Researcher: The target is a bacterial DUF5615 domain-containing protein.

Target sequence: MRILIDECLDWRLCRSFAEHECSSVGKTGWNGLRNGELLEKAQTYFDVFLTGDRNLTFQQQLSEFDIAIVVLQAETIQLQQILRLIPKVLTLLPTLKPGQVVYVSS

Starting minibinder: SRAEIKRAMSRLAKALYVLFRRFRRLRRRLLRAKKSGTASKEDIEKIKKAIRETTKAFDKLLKRHLELRALLQ

Computed backbone of the complex, before any changes:
Amino acid sequence: MRILIDECLDWRLCRSFAEHECSSVGKTGWNGLRNGELLEKAQTYFDVFLTGDRNLTFQQQLSEFDIAIVVLQAETIQLQQILRLIPKVLTLLPTLKPGQVVYVSS
Amino acid sequence: SRAEIKRAMSRLAKALYVLFRRFRRLRRRLLRAKKSGTASKEDIEKIKKAIRETTKAFDKLLKRHLELRALLQ
Repeated sequence: MRILIDECLDWRLCRSFAEHECSSVGKTGWNGLRNGELLEKAQTYFDVFLTGDRNLTFQQQLSEFDIAIVVLQAETIQLQQILRLIPKVLTLLPTLKPGQVVYVSS
Repeated sequence: SRAEIKRAMSRLAKALYVLFRRFRRLRRRLLRAKKSGTASKEDIEKIKKAIRETTKAFDKLLKRHLELRALLQ
């Protein structure tokens, strides 16, 4: 799957997705785009958007985008905290459909 | 064997991804049709029916994938 890591998350997370194609928003030139604009662009190039932004779902009708969204529910977005959730994310990836929003916590 | 289960799960994951991409194509087609205002109600319903059929196929393969995953634990 083609995975896009939100700009607020550490790009080194891509190392955990070796069997997938992984990129960070910081490397796409889409930095600073509003969530709707970001997802509109990302859905043509990516299958999954990985984010720590719990407020994303209140701001957008996410089911209308052709990208699955995985919301990481950790206390902080620091790499070590997020890495603890990655095993659950890896098992989840083959189950995703476009427009789906899934929350992952410890 | 664990190796045979892993190979079967890999094949299922690839098939699930093919269906994921089909979902994406059908959903884009549906959204474009609704947004343009030029598609007939019959065209829109045909796309929606294809989405439902794709969902049924996906859920069947997903069930098989999850059954195999449980065997590895």

Modeller: All the structures and outcomes here are computed predictions, not measurements.

Researcher: What does R27->F do in the binder's first helix?

Modeller: It is predicted to weaken binding greatly. Binder R27 hydrogen-bonds to the backbone of target S63 and F65, forms a salt bridge with D66 and rests against P98. Phenylalanine can supply neither the charge nor the hydrogen bonds, which may be why the variant has no reliable placement on the target.

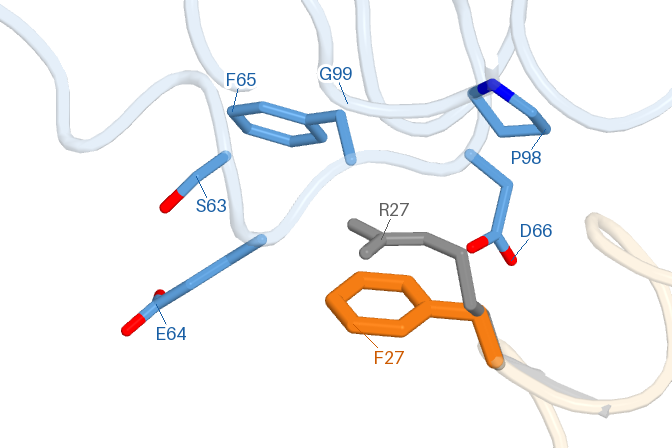
R27->F overlaid on the earlier pose near target S63, F65, D66 and P98, with the old side chain gray, the new one orange and target residues blue. Throughout, dashed lines are the polar contacts of just the one model drawn; a bond that most other predictions lack is treated as absent in the text.

Researcher: What about L31->M in the first helix with D59->H in the second?

Modeller: Predicted affinity falls far below that of the start. Binder L31 has no consistent partner, whereas D59 forms a salt bridge with target K97. Losing that charge pair is the likelier cause, but the mutations come together and the new contacts are uncertain.

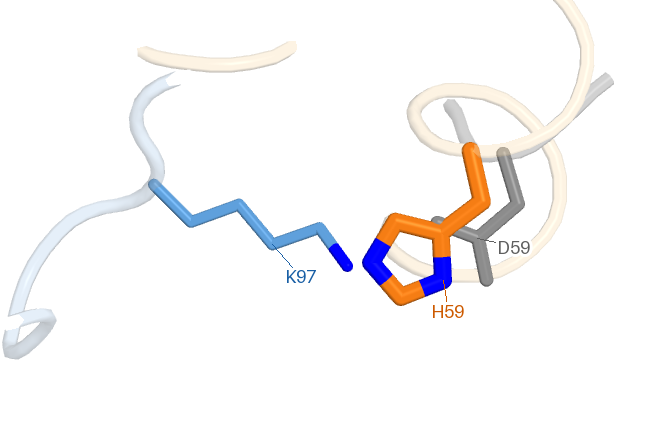
D59->H overlaid on the earlier pose, beside target K97.

Researcher: And R27->L with F58->L, one on each helix?

Modeller: The calculation strongly disfavors the pair and yields no dependable complex. Leucine cannot make the polar contacts of binder R27, and the F58 ring that lies against target T95 and K97 goes too. Either loss could contribute, and the start remains the best design so far.

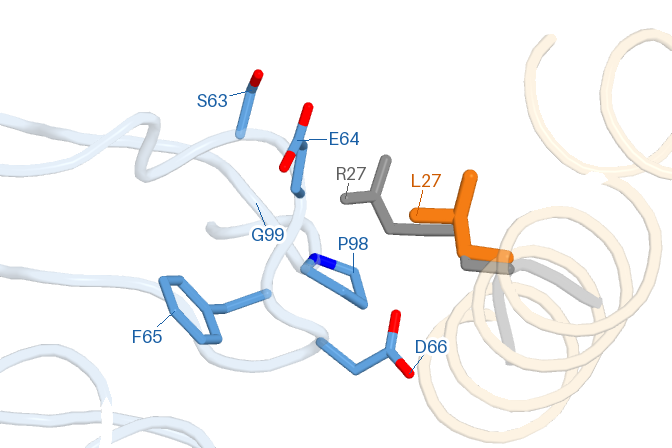
R27->L overlaid on the earlier pose, near target S63, F65, D66 and P98.

Researcher: How does F23->I in the first helix fare?

Modeller: It is predicted to boost binding and is carried forward. The phenylalanine touches target K97 and P98; isoleucine touches just P98, which binder R24 now also reaches. A smaller hydrophobic side chain may let the helix settle better against this loop.

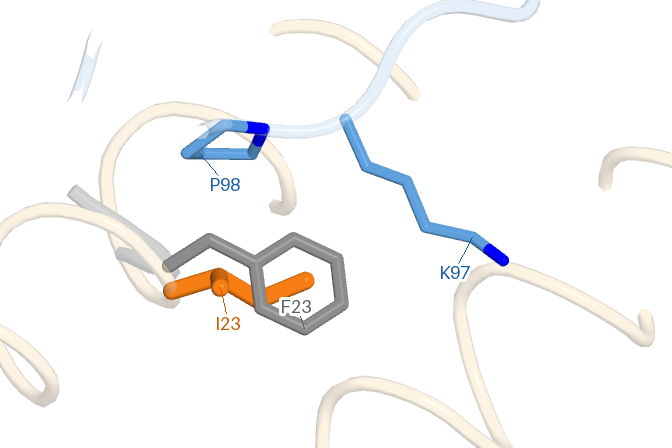
F23->I beside target K97 and P98.

Researcher: On that design, what comes of F58->H and L62->A in the second helix?

Modeller: Predicted affinity rises sharply, and both are kept. Binder H58 retains the contacts with target T95 and K97 and adds a hydrogen bond to the L96 backbone. Binder A62 still meets target T95, now joined by binder L66, while binder R24 loses a hydrogen bond to the backbone of target F46. Histidine plausibly satisfies an exposed backbone group while alanine allows a closer approach, but their contributions cannot be separated.

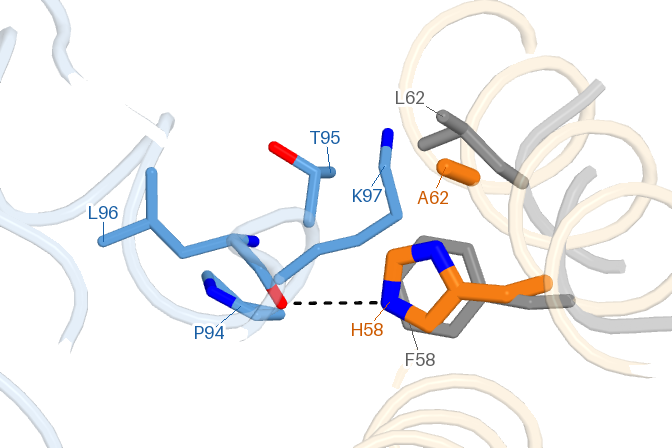
F58->H and L62->A with target P94, T95, L96 and K97.

Researcher: What happens with R24->S and R28->Y in the first helix?

Modeller: The predicted effect is strongly negative. In the best design so far, binder R24 and R28 form salt bridges with target D47 and D66, respectively. The variant cannot be placed with confidence, suggesting that these acids need positive partners, even though R24 also sits near the target's like-charged R2.

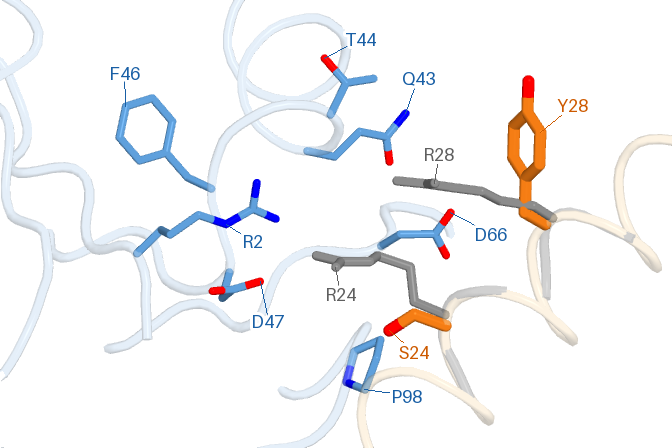
R24->S and R28->Y overlaid on the earlier pose, near target R2, D47 and D66.

Researcher: And I23->Q together with D59->W?

Modeller: They are predicted to diminish binding substantially. Glutamine still meets target P98, but tryptophan finds no lasting partner, and target K97 loses both its salt bridge and its contact with binder T55. A new hydrogen bond from binder R24 to the target's Q43 backbone does not appear to compensate. Both rounds that replace D59 fare badly, which points to its charge, though neither isolates it.

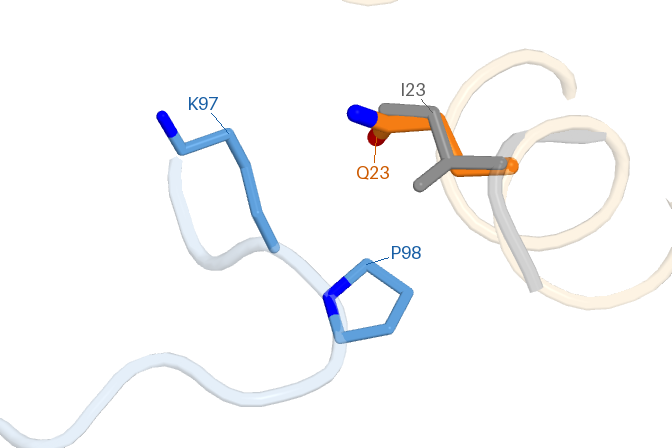
I23->Q beside target K97 and P98.

Researcher: What does F20->E do in the first helix?

Modeller: Predicted affinity falls steeply. Binder F20 nestles among target M1, D47, L96, K97 and P98, and with glutamate no convincing complex emerges. A charge probably suits this partly hydrophobic site poorly, especially beside the acidic D47.

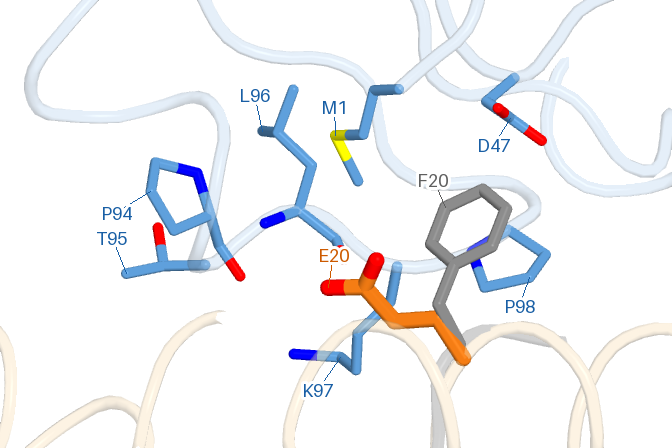
F20->E overlaid on the earlier pose, among target M1, D47, L96, K97 and P98.

Researcher: How about H65->S in the second helix?

Modeller: Predicted binding is about the same, so the mutation is not kept. Histidine leans on target P94, while the shorter serine only grazes it. The histidine's contact seems to contribute little.

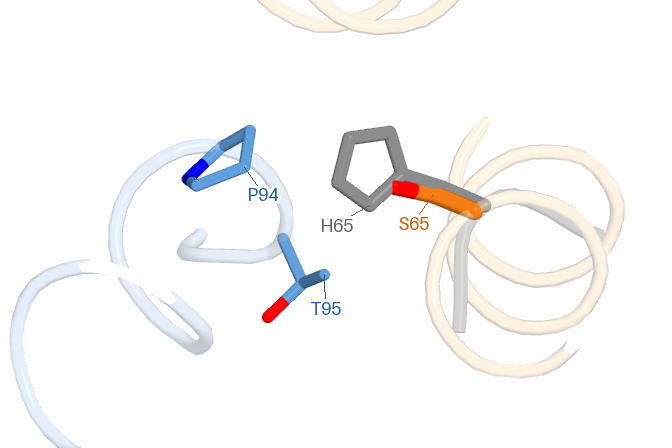
H65->S beside target P94 and T95.

Researcher: And A13->V in the first helix?

Modeller: The predicted effect is neutral, and alanine stays. Either side chain touches target P94, and in the variant binder I23 also reaches target K97. There appears to be room for valine, but no clear reward.

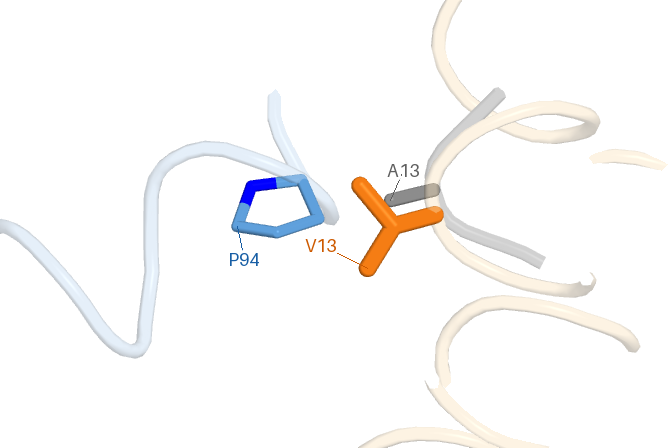
A13->V beside target P94.

Researcher: What follows from Y17->Q in the first helix with L66->V in the second?

Modeller: The pair is predicted to weaken binding. Binder Y17 lies against target M1 and D47 and hydrogen-bonds to D47, whereas glutamine merely brushes M1. Valine hardly reaches target T95, which leucine contacts, and binder T55 loses target K97. Shorter side chains probably loosen the fit, though each one's share is unknown.

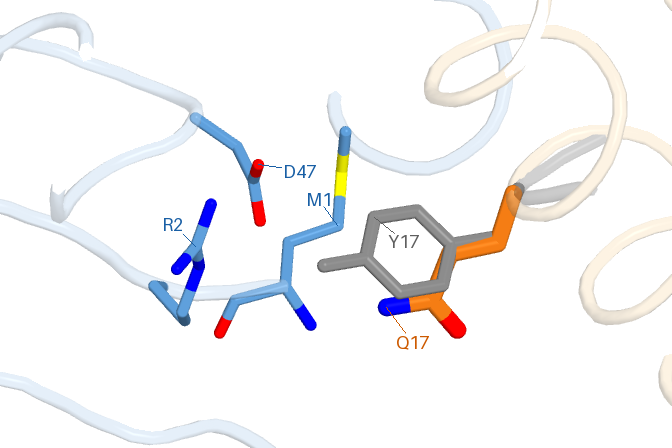
Y17->Q with target M1, R2 and D47.

Researcher: What about H65->Y and R69->A, toward the end of the second helix?

Modeller: The calculation favors them, and both join the best design so far. Tyrosine keeps the contact with target P94, alanine gives up arginine's hydrogen bond to target T91 and scarcely touches it, and binder I23 gains target K97. A broader ring may suit the proline, but these contacts do not clearly explain the gain.

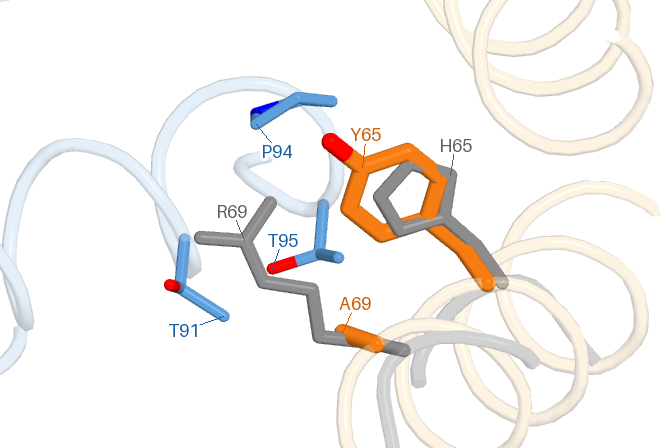
H65->Y and R69->A with target T91, P94 and T95.

Researcher: How do R29->L and L31->R in the first helix compare with that?

Modeller: Predicted affinity holds roughly level, and neither is retained. Binder position 29 has no regular target contact either way. Binder R31 gains a salt bridge with target D66, and binder Y65 reaches target T95. Since D66 already pairs with binder R27 and R28, another arginine may be redundant.

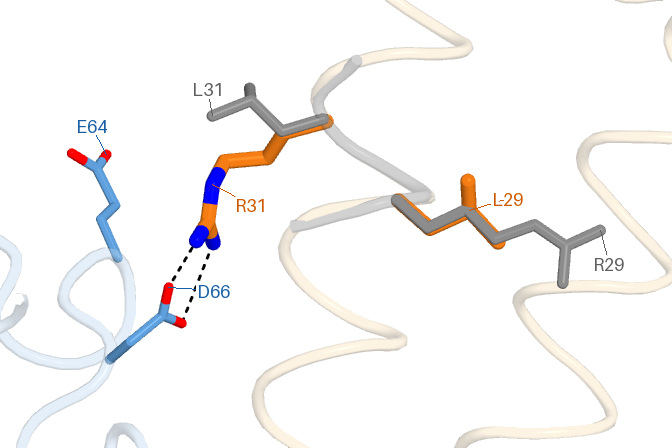
L31->R and R29->L with target E64 and D66.

Researcher: And F20->D with Y65->E?

Modeller: These are heavily disfavored by the calculation, with no trustworthy binding geometry. Acids replace the rings that cover the target's M1, D47 and P94 to P98 region. The result echoes F20->E, so losing F20 could be enough, although Y65->E may contribute.

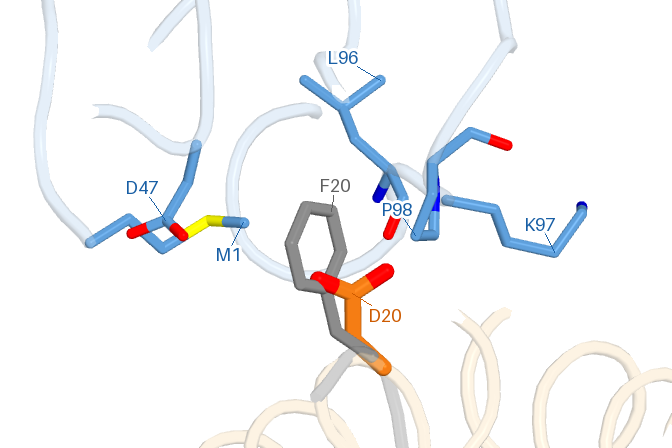
F20->D overlaid on the earlier pose, among target M1, D47, L96, K97 and P98.

Researcher: What does Y17->Q do when paired with R27->K?

Modeller: Predicted binding weakens greatly, and the binder's placement becomes uncertain. Lysine keeps the charge but lacks arginine's branched hydrogen-bonding group, which engages target D66 and the S63 and F65 backbone together. The drop exceeds that of the earlier Y17->Q round, hinting that charge alone is insufficient at binder position 27, though the backgrounds differ.

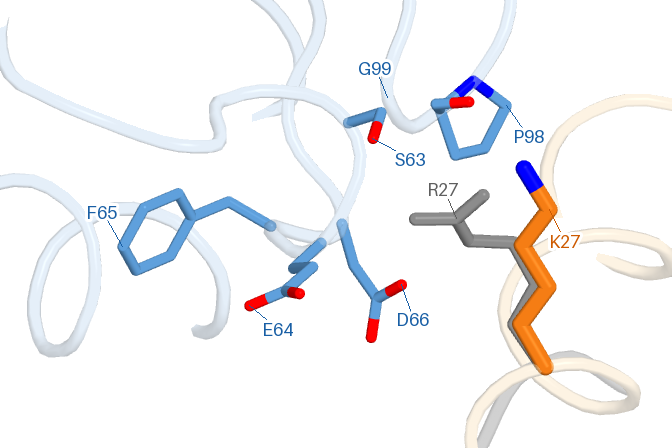
R27->K overlaid on the earlier pose, near target S63, F65, D66 and P98.

Researcher: And Y65->Q by itself?

Modeller: Predicted affinity is essentially unchanged, so tyrosine stays. Glutamine rests on target T95 instead of P94. A ring thus seems unnecessary here, which cautions against crediting tyrosine alone for the gain with R69->A.

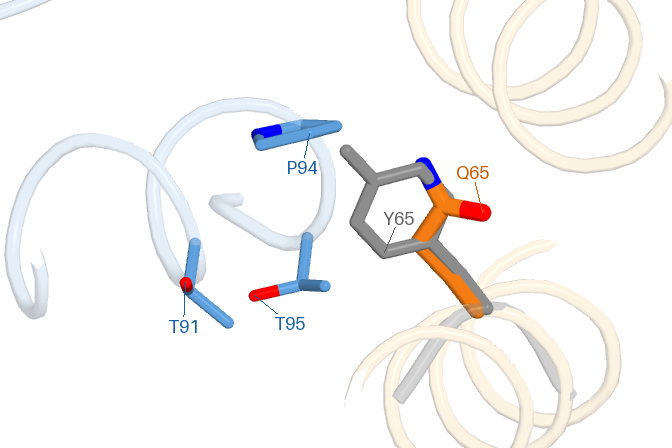
Y65->Q with target T91, P94 and T95.

Researcher: Which design is best overall?

Modeller: The one carrying F23->I, F58->H, L62->A, H65->Y and R69->A, which is predicted to bind far better than the start.

Its sequence: SRAEIKRAMSRLAKALYVLFRRIRRLRRRLLRAKKSGTASKEDIEKIKKAIRETTKAHDKLAKRYLELAALLQ

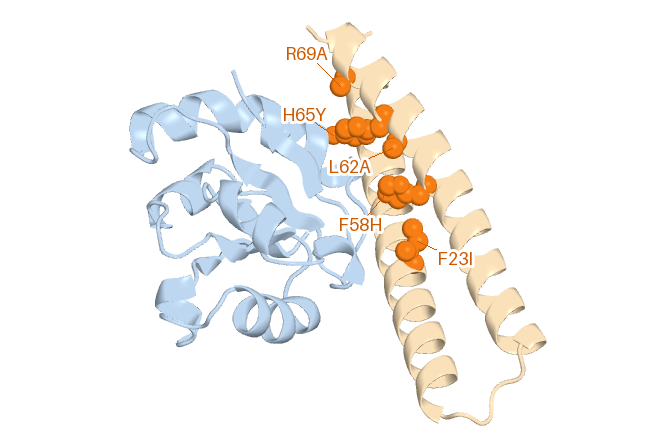
The whole final complex, with the target pale blue, the binder pale orange and side chains that differ from the start as orange spheres.

Researcher: What does this target want from a binder?

Modeller: The predictions favor a hydrophobic center ringed by matched polar contacts. On the binder's first helix, that means F20 between target M1 and the L96 to P98 loop, a compact I23 beside it, and Y17 hydrogen-bonding to target D47. They favor arginines at binder positions 24, 27 and 28 facing target D47 and D66, with R27 also engaging the backbone.

On the second helix, they favor an acid at 59 for target K97, and H58, which bonds to the target's L96 backbone, combined with a small A62. Binder Y65 and A69 are favored as a pair, although position 65 tolerates neutral polar residues, and 13 accepts alanine or valine.

The predictions argue against an acid at binder position 20 or replacing R27 and, from paired mutations only, against giving up Y17, D59 or the R24 and R28 pair.